Target, an Lcl C-terminal domain-containing protein from Xanthomonadaceae: MTTNTSRFTSTQAADGTVETNIDSTTGLQWAAKPLPERVTHQQAIDQCAALDLAGYSDWRLPTRAELLTLVDLTRYDPAIDVEAFPEIKGGWFWSSDLTAWSSASAWCVGFSYGGVSYDRRSSLGFALAVRRAGQ

Starting nanobody, numbered sequentially along the chain: QVQLVESGGGLVQAGGSLRLSCAASGSVPGLNIMGWYRQAPGKQRELVATILEYGFAMYADSVKGRFTISRDNAKNTVYLQMNSLKPEDTAVYYCRHKNVRGDTITDYWGQGTQVTVSS

Folding the sequences together gives this model.
């Protein structure tokens, strides 16, 4: 029998839907679904911090580096594992990193093609929450 | 330090309503998230609802549409309006205050209030 170690180990809600993904390569645990609405950068920070998901309450907005670990350059449109993240179709996702030149702007990662951009924190973007697995 | 006092629990027939209150004494800087959790006998404690200072609320699927969380920031009080109660809502209901300040998360819990829904 071959032992297969998948990168993502899914956890499920009581109704059987995928709730989180534990990433074996980074030791991070991701919400399987983004926040339901696009939000401002501060709302992304606040609403990720307010999550109580899968019995955990230490969720946060990811850094740009953390989001980039989800980019899968062997895929496109979206450049992400769609089996682990079926509700990510593309779009710009807020990171917790501000630009070095202005605290009014923050970095974003796009899952259409794995791009990086920045935008004013007052703009609307998607948010995907993360925590350290094993805490 | 924050202290939490719950009230409003009791016995009610299925289909009835109750309103829980959680008064907080004190306030701390940072992001303050208030919420209600419940624990039925033999079960793990579960989220019911949370609310941010500016009124953004999130609900467990099992109570969505039946329960409403609200807060009065002037009174440091959070409310849970529970309508269309079912026997499976029977539990001890706990108020939670989560404070997030940078990397530090601090939790405060109330003592709990019993809600019993008879069929």
């Amino acid at each position: 029998m071959t032992t297969n170690t998948s990168r993502f180990t899914s956890t499920q809600a009581a109704d059987g839907t995928v709730e989180t993904n534990i990433d074996s390569t980074t030791g991070l645990q991701w919400a399987a679904k983004p926040l339901p609405e696009r939000v401002t950068h501060q709302q992304a920070i606040d609403q990720c911090a307010a999550l109580d998901l899968a019995g955990y309450s230490d969720w946060r907005l990811p850094t740009r580096a953390e989001l980039l670990t989800l980019v899968d350059l062997t895929r496109y449109d979206p450049a992400i594992d769609v089996e682990a993240f079926p509700e990510i179709k593309g779009g710009w996702f807020w990171s917790s990193d501000l630009t070095a030149w202005s605290s009014a702007s923050a970095w974003c990662v796009g899952f259409s093609y794995g791009g990086v951009s920045y935008d004013r924190r007052s703009s609307l973007g998607f948010a995907l929450a993360v925590r350290r697995a094993g805490q | 330090q924050v202290q939490l006092v719950e009230s409003g629990g009791g016995l009610v027939q299925a289909g009835g309503s109750l309103r829980l209150s959680c008064a907080a004494s004190g306030s701390v800087p940072g992001l303050n998230i208030m919420g209600w959790y419940r624990q039925a006998p033999g079960k793990q404690r579960e989220l019911v609802a949370t609310i941010l200072e500016y009124g953004f609320a999130m609900y467990a699927d099992s109570v969505k549409g039946r329960f409403t969380i609200s807060r009065d920031n002037a009174k440091n009080t959070v409310y849970l309006q529970m309508n269309s109660l079912k026997p499976e809502d029977t539990a001890v209901y706990y108020c939670r205050h989560k404070n997030v300040r940078g990397d530090t998360i601090t939790d405060y819990w109330g003592q709990g209030t019993q809600v019993t829904v008879s069929s």

All structures and binding effects described here were computed by structure prediction, not measured in a laboratory.

## Trial 1

Together, V28G, I33V and T50L were predicted to diminish binding sharply. In the starting binder, Ile33 of CDR1 rested against target Ala49 and Ala50, Thr50 of CDR2 grazed target Ala50, and Val28 made no lasting contact. The variant could not be placed reliably, so the cause was unclear. The starting nanobody remained the working design.

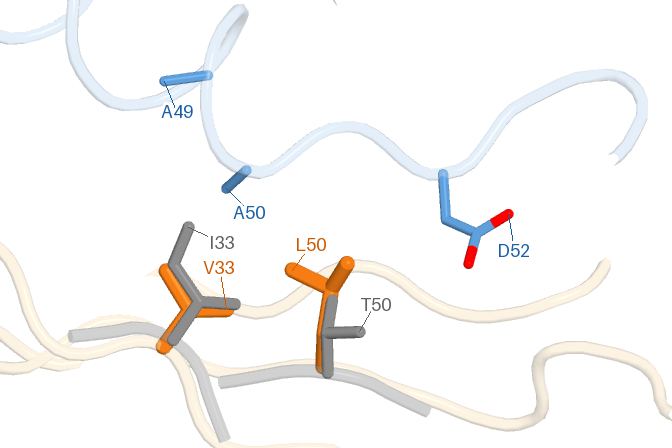
I33V and T50L near target Ala49, Ala50 and Asp52, with old side chains gray, new ones orange and target residues blue. These views use one predicted model apiece and draw its polar contacts as dashes; the text goes by what most predictions agree on, which may be fewer bonds.

## Trial 2

The CDR2 substitutions T50Y, L52F and Y54F underperformed badly in silico and were dropped. Binder Leu52 had packed against target Ala50, while Tyr54 skimmed target Gln43, Asp46 and Gln47. No dependable complex emerged, perhaps because two added rings crowded the target helix.

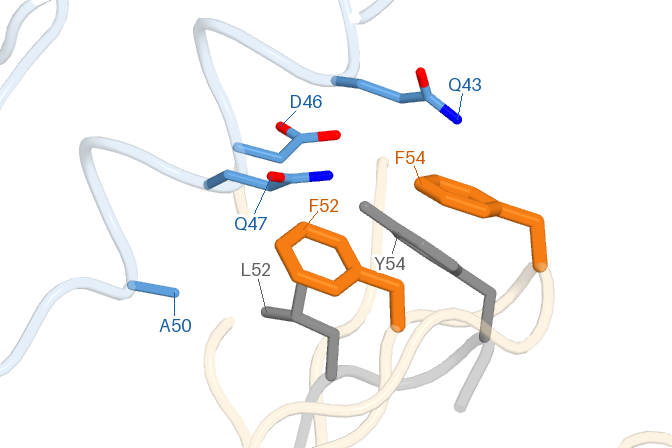
L52F and Y54F beside target Gln43, Asp46, Gln47 and Ala50.

## Trial 3

Pairing F56Y with R96Q greatly diminished predicted binding, and neither was kept. Binder Phe56 had leaned on target Gln47, and Arg96 of CDR3 had formed a salt bridge with target Asp52 and a hydrogen bond to target Ser57. Neutral glutamine cannot form that bridge, a plausible reason why the variant found no clear binding mode.

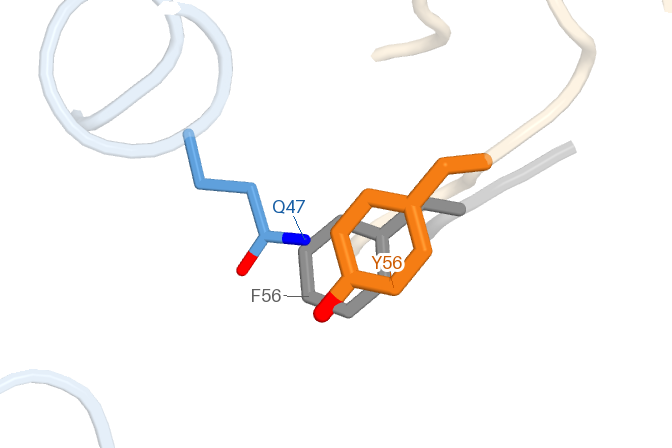
F56Y next to target Gln47.

## Trial 4

A variant carrying L31F, Y54F and I105A heavily underperformed the working design in silico and was set aside. Binder Leu31 had lain against target Asp46, and Ile105 against target Asp58. Added bulk at the first site or lost reach at the second may have hurt, but the new pose was too uncertain to tell.

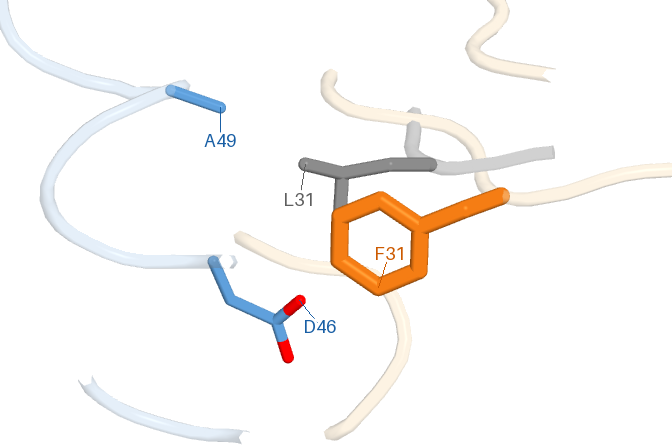
L31F with target Asp46 and Ala49.

## Trial 5

L52I with Y54N left predicted binding about the same, so the working design stood. Binder Ile52 only brushed target Asp46 and Ala50, and Asn54 gave up the tyrosine's faint contacts, while binder Met58 gained packing on target Leu51. The ring at position 54 therefore seemed dispensable.

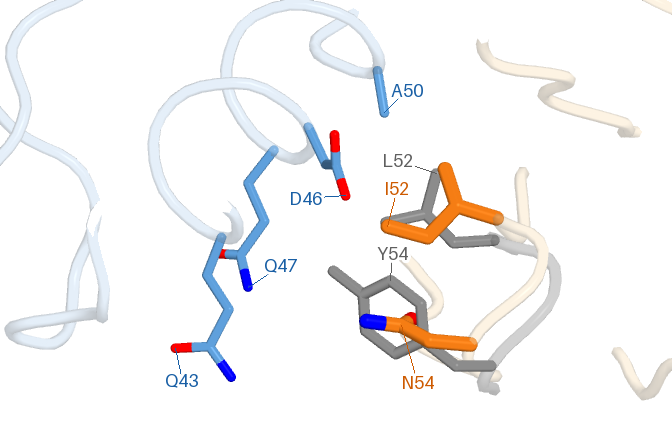
L52I and Y54N near target Gln43, Asp46, Gln47 and Ala50.

## Trial 6

Y54F and I105Y were predicted to diminish binding markedly and were not retained. Tyrosine may have been too large for the spot where binder Ile105 met target Asp58. Without a trustworthy pose, its effect could not be separated from the loss of the hydroxyl at binder position 54.

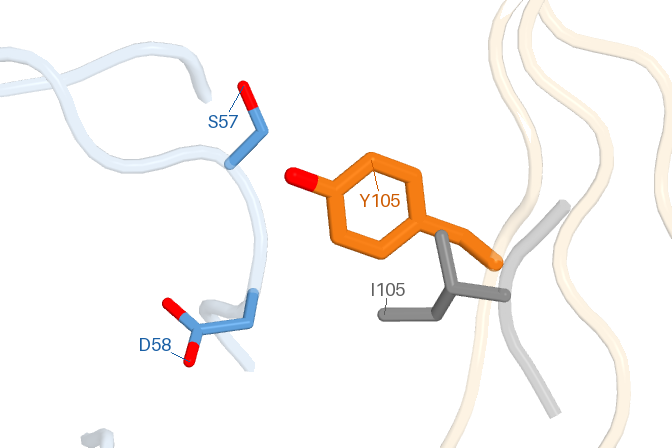
I105Y beside target Ser57 and Asp58.

## Trial 7

With L31I and L52T, the nanobody underperformed by a wide margin in silico, and both leucines stayed. They had packed on target Asp46 and Ala50, respectively. The replacements branch closer to the backbone and might have fitted the helix less well, although no reliable complex was available to confirm this.

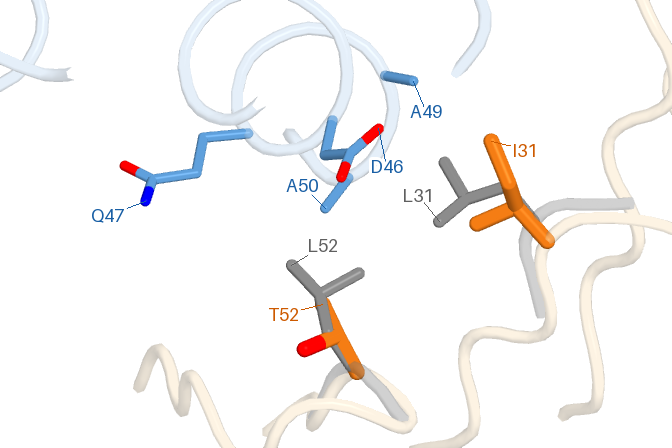
L31I and L52T, overlaid on the earlier design's pose, with target Asp46, Gln47, Ala49 and Ala50.

## Trial 8

T50L, Y54N and D107L were predicted to boost binding strongly, and all three entered the working design. Binder Leu50 packed on target Ala50, which threonine had hardly reached, and a longer nonpolar side chain is a natural partner for alanine's methyl group. Binder Met58 shifted from target Ala50 to Gln47.

Neither Asn54 nor Leu107 of the binder touched the target consistently. The new packing was thus the most visible explanation, but removing the negative charge at position 107 could also have mattered.

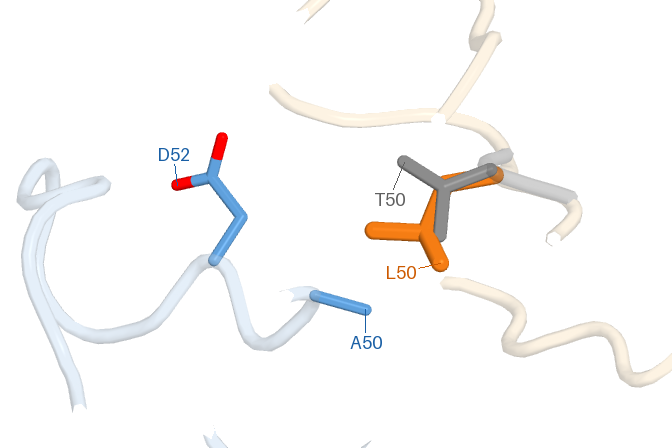
T50L with target Ala50 and Asp52.

## Trial 9

Adding V28G and I33V gave a variant that outperformed the working design in silico and replaced it. Binder position 28 still made no stable contact, Val33 preserved the packing on target Ala50, and binder Leu31 gained contact with target Ala49. Smaller side chains may have let CDR1 settle against the helix. Both substitutions had fared poorly alongside T50L in trial 1, which suggested that Y54N, D107L or both supplied a necessary context.

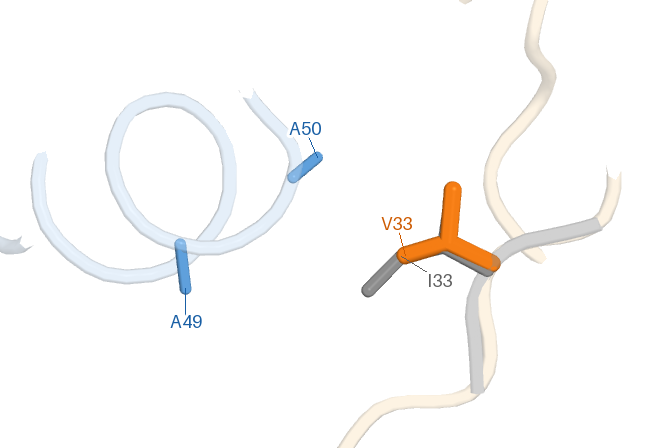
I33V next to target Ala49 and Ala50.

## Trial 10

The combination of V33Y, L52V and K98V steeply diminished predicted binding and was discarded. Binder Lys98 had hydrogen-bonded to the backbone of target Ala49, Leu51 and Ser57, which a valine side chain cannot do. All three original residues had also packed on target Ala50, so several disruptions could explain why the variant lacked a credible pose.

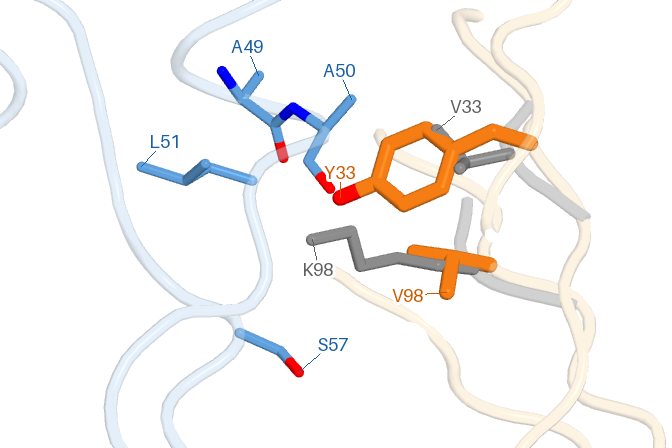
K98V and V33Y, superposed on the earlier design's pose, with target Ala49, Ala50, Leu51 and Ser57.

## Trial 11

M58N plus R96H underperformed severely in silico and went no further. Binder Met58 had lain across target Gln47 and Leu51, and Arg96 had paired with target Asp52. The new arrangement was unresolved, but asparagine offers little nonpolar surface, and the shorter, mostly neutral histidine probably could not maintain the salt bridge.

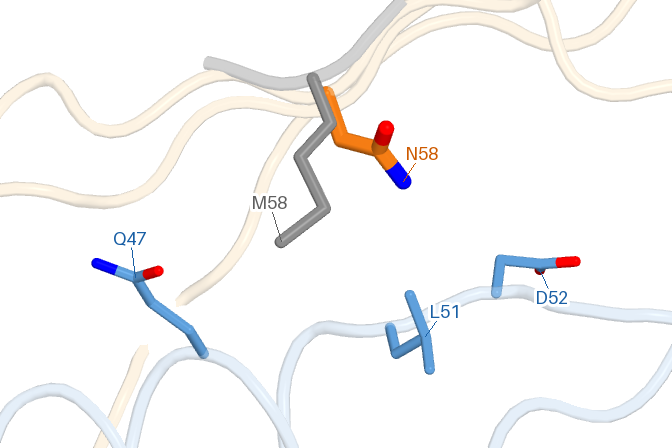
M58N, placed on the earlier design's pose, near target Gln47, Leu51 and Asp52.

## Trial 12

L31V, L50E and F56H were predicted to diminish binding greatly, leaving the working design unchanged. The replaced side chains had covered target Asp46, Gln47, Ala49 and Ala50, and the variant had no well-defined position. One possible cause was glutamate bringing a negative charge to a nonpolar contact near target Asp52.

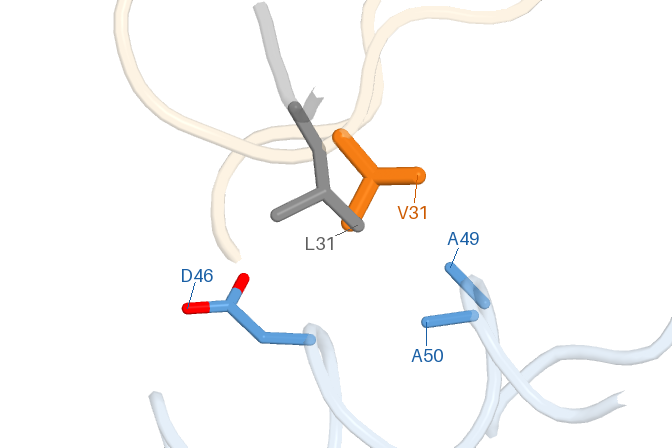
L31V beside target Asp46, Ala49 and Ala50.

## Trial 13

The pair L52I and F56W outperformed the working design in silico and was carried forward. Binder Trp56 kept the packing on target Gln47 and added a hydrogen bond to it, which phenylalanine's ring cannot supply. Binder Ile52 touched target Asp46 and Ala50 more lightly than leucine had. Elsewhere, binder Leu47 regained packing on target Asp52, and Met58 lost its contact with target Gln47.

Since L52I had been part of a neutral pair in trial 5, tryptophan was the likelier contributor, though it was not tested alone.

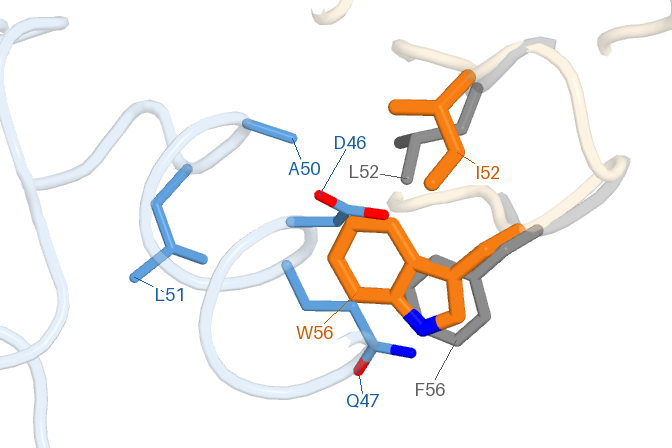
F56W and L52I with target Asp46, Gln47, Ala50 and Leu51.

## Trial 14

Introducing L31N and R96T sharply diminished modelled binding, and both were rejected. Binder Leu31 had by now spanned target Asp46, Ala49 and Ala50, where polar asparagine would probably pack less well. Threonine also removed the charge facing target Asp52. Either loss might explain the absence of a convincing complex.

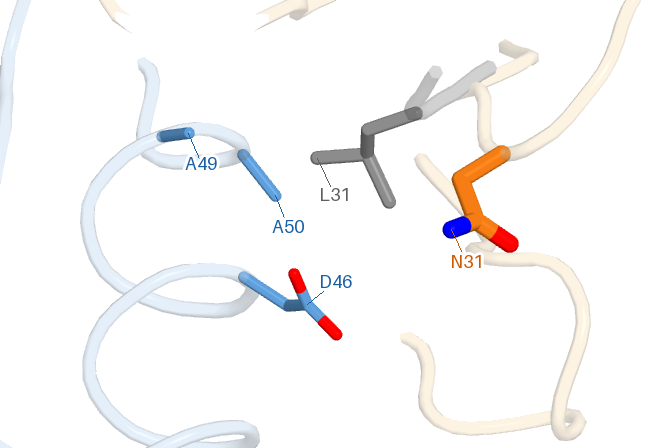
L31N near target Asp46, Ala49 and Ala50.

## Trial 15

L31F combined with L50R underperformed heavily in silico and was not adopted. Both binder leucines had rested on target Ala50. A rigid ring and a long, charged side chain may have suited that small nonpolar patch poorly, although the variant's own contacts could not be established.

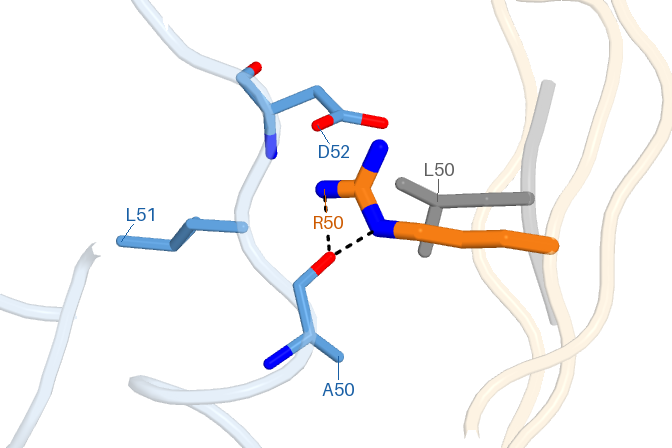
L50R beside target Ala50, Leu51 and Asp52.

## Trial 16

L31N, I52L and R96G were predicted to diminish binding drastically, so the working design was retained. Restoring binder Leu52, present in earlier working designs, was the least likely cause of the uncertain pose. As in trial 14, the other substitutions removed both a leucine on the target helix and the arginine that held target Asp52 and Ser57.

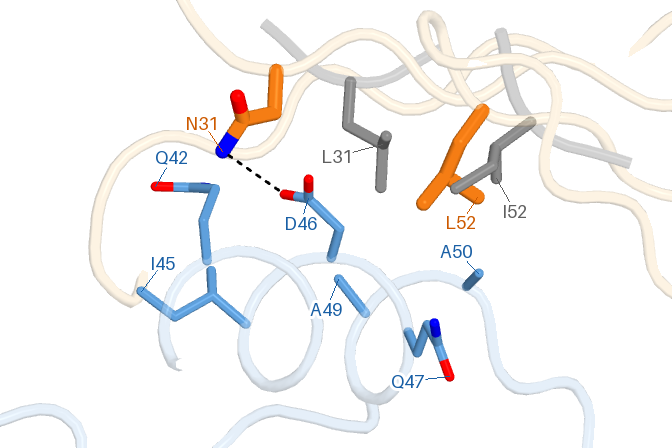
L31N and I52L with target residues including Asp46, Gln47, Ala49 and Ala50.

## Trial 17

The variant with L50F and W56L greatly underperformed in silico and was dropped. Binder Phe50 packed on target Leu51 as well as Ala50, and Leu56 still met target Gln47 but without the hydrogen bond. Binder Leu47 and Met58 lost their packing on target Asp52 and Leu51, respectively. The larger ring may have gained its contact at its neighbours' expense.

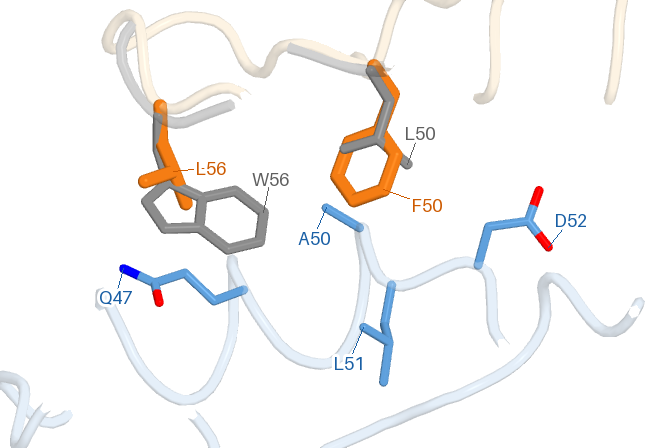
L50F and W56L near target Gln47, Ala50, Leu51 and Asp52.

## Trial 18

I52N and V100W strongly diminished predicted binding and were not kept. Binder Ile52 had grazed target Asp46 and Ala50, while Val100 of CDR3 sat against target Ala49. No reliable pose was found, possibly because tryptophan was too bulky there or asparagine too polar for the alanine patch.

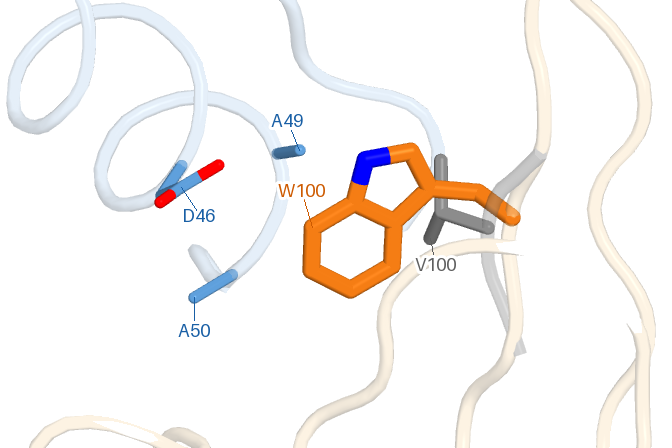
V100W next to target Asp46, Ala49 and Ala50.

## The resulting design

The best design came from trial 13 and far outperformed the starting nanobody in silico, with a confidently predicted interface. It carried V28G, I33V, T50L, L52I, Y54N, F56W and D107L.

Final sequence: QVQLVESGGGLVQAGGSLRLSCAASGSGPGLNVMGWYRQAPGKQRELVALIIENGWAMYADSVKGRFTISRDNAKNTVYLQMNSLKPEDTAVYYCRHKNVRGDTITLYWGQGTQVTVSS

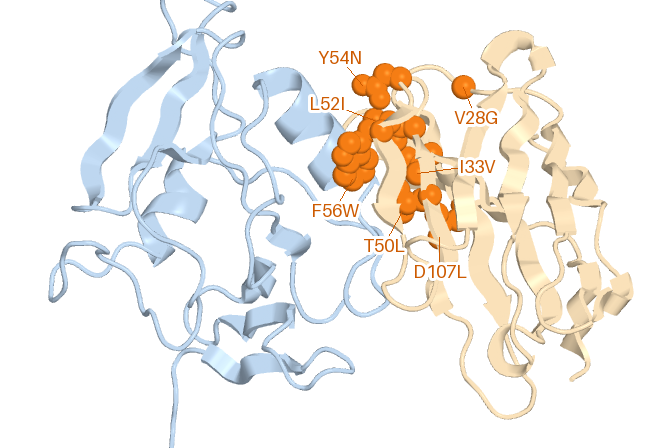
The whole final complex, with the target pale blue, the binder pale orange and side chains that differ from the start as orange spheres.

## What the target wants

The predictions favored moderately sized aliphatic side chains around the target's helical Ala49 and Ala50, supplied by binder Leu31, Val33, Leu50 and Val100, with leucine or isoleucine at position 52. At binder position 56 they favored tryptophan, which both packed on and hydrogen-bonded to target Gln47.

Along the target's loops, the favored designs kept binder Arg96 and Tyr37 as polar partners for target Asp52, and binder Lys98 as a donor to the target backbone. Binder Leu47, Met58 and Ile105 added packing on target Asp52, Leu51 and Asp58, respectively.

Substitutions always came in groups, so individual penalties remained inferences. On the binder, the predictions argued against replacing Leu31, Arg96, Lys98 or Ile105, putting a charge at position 50, making position 52 polar, or crowding the target's alanines with aromatic rings.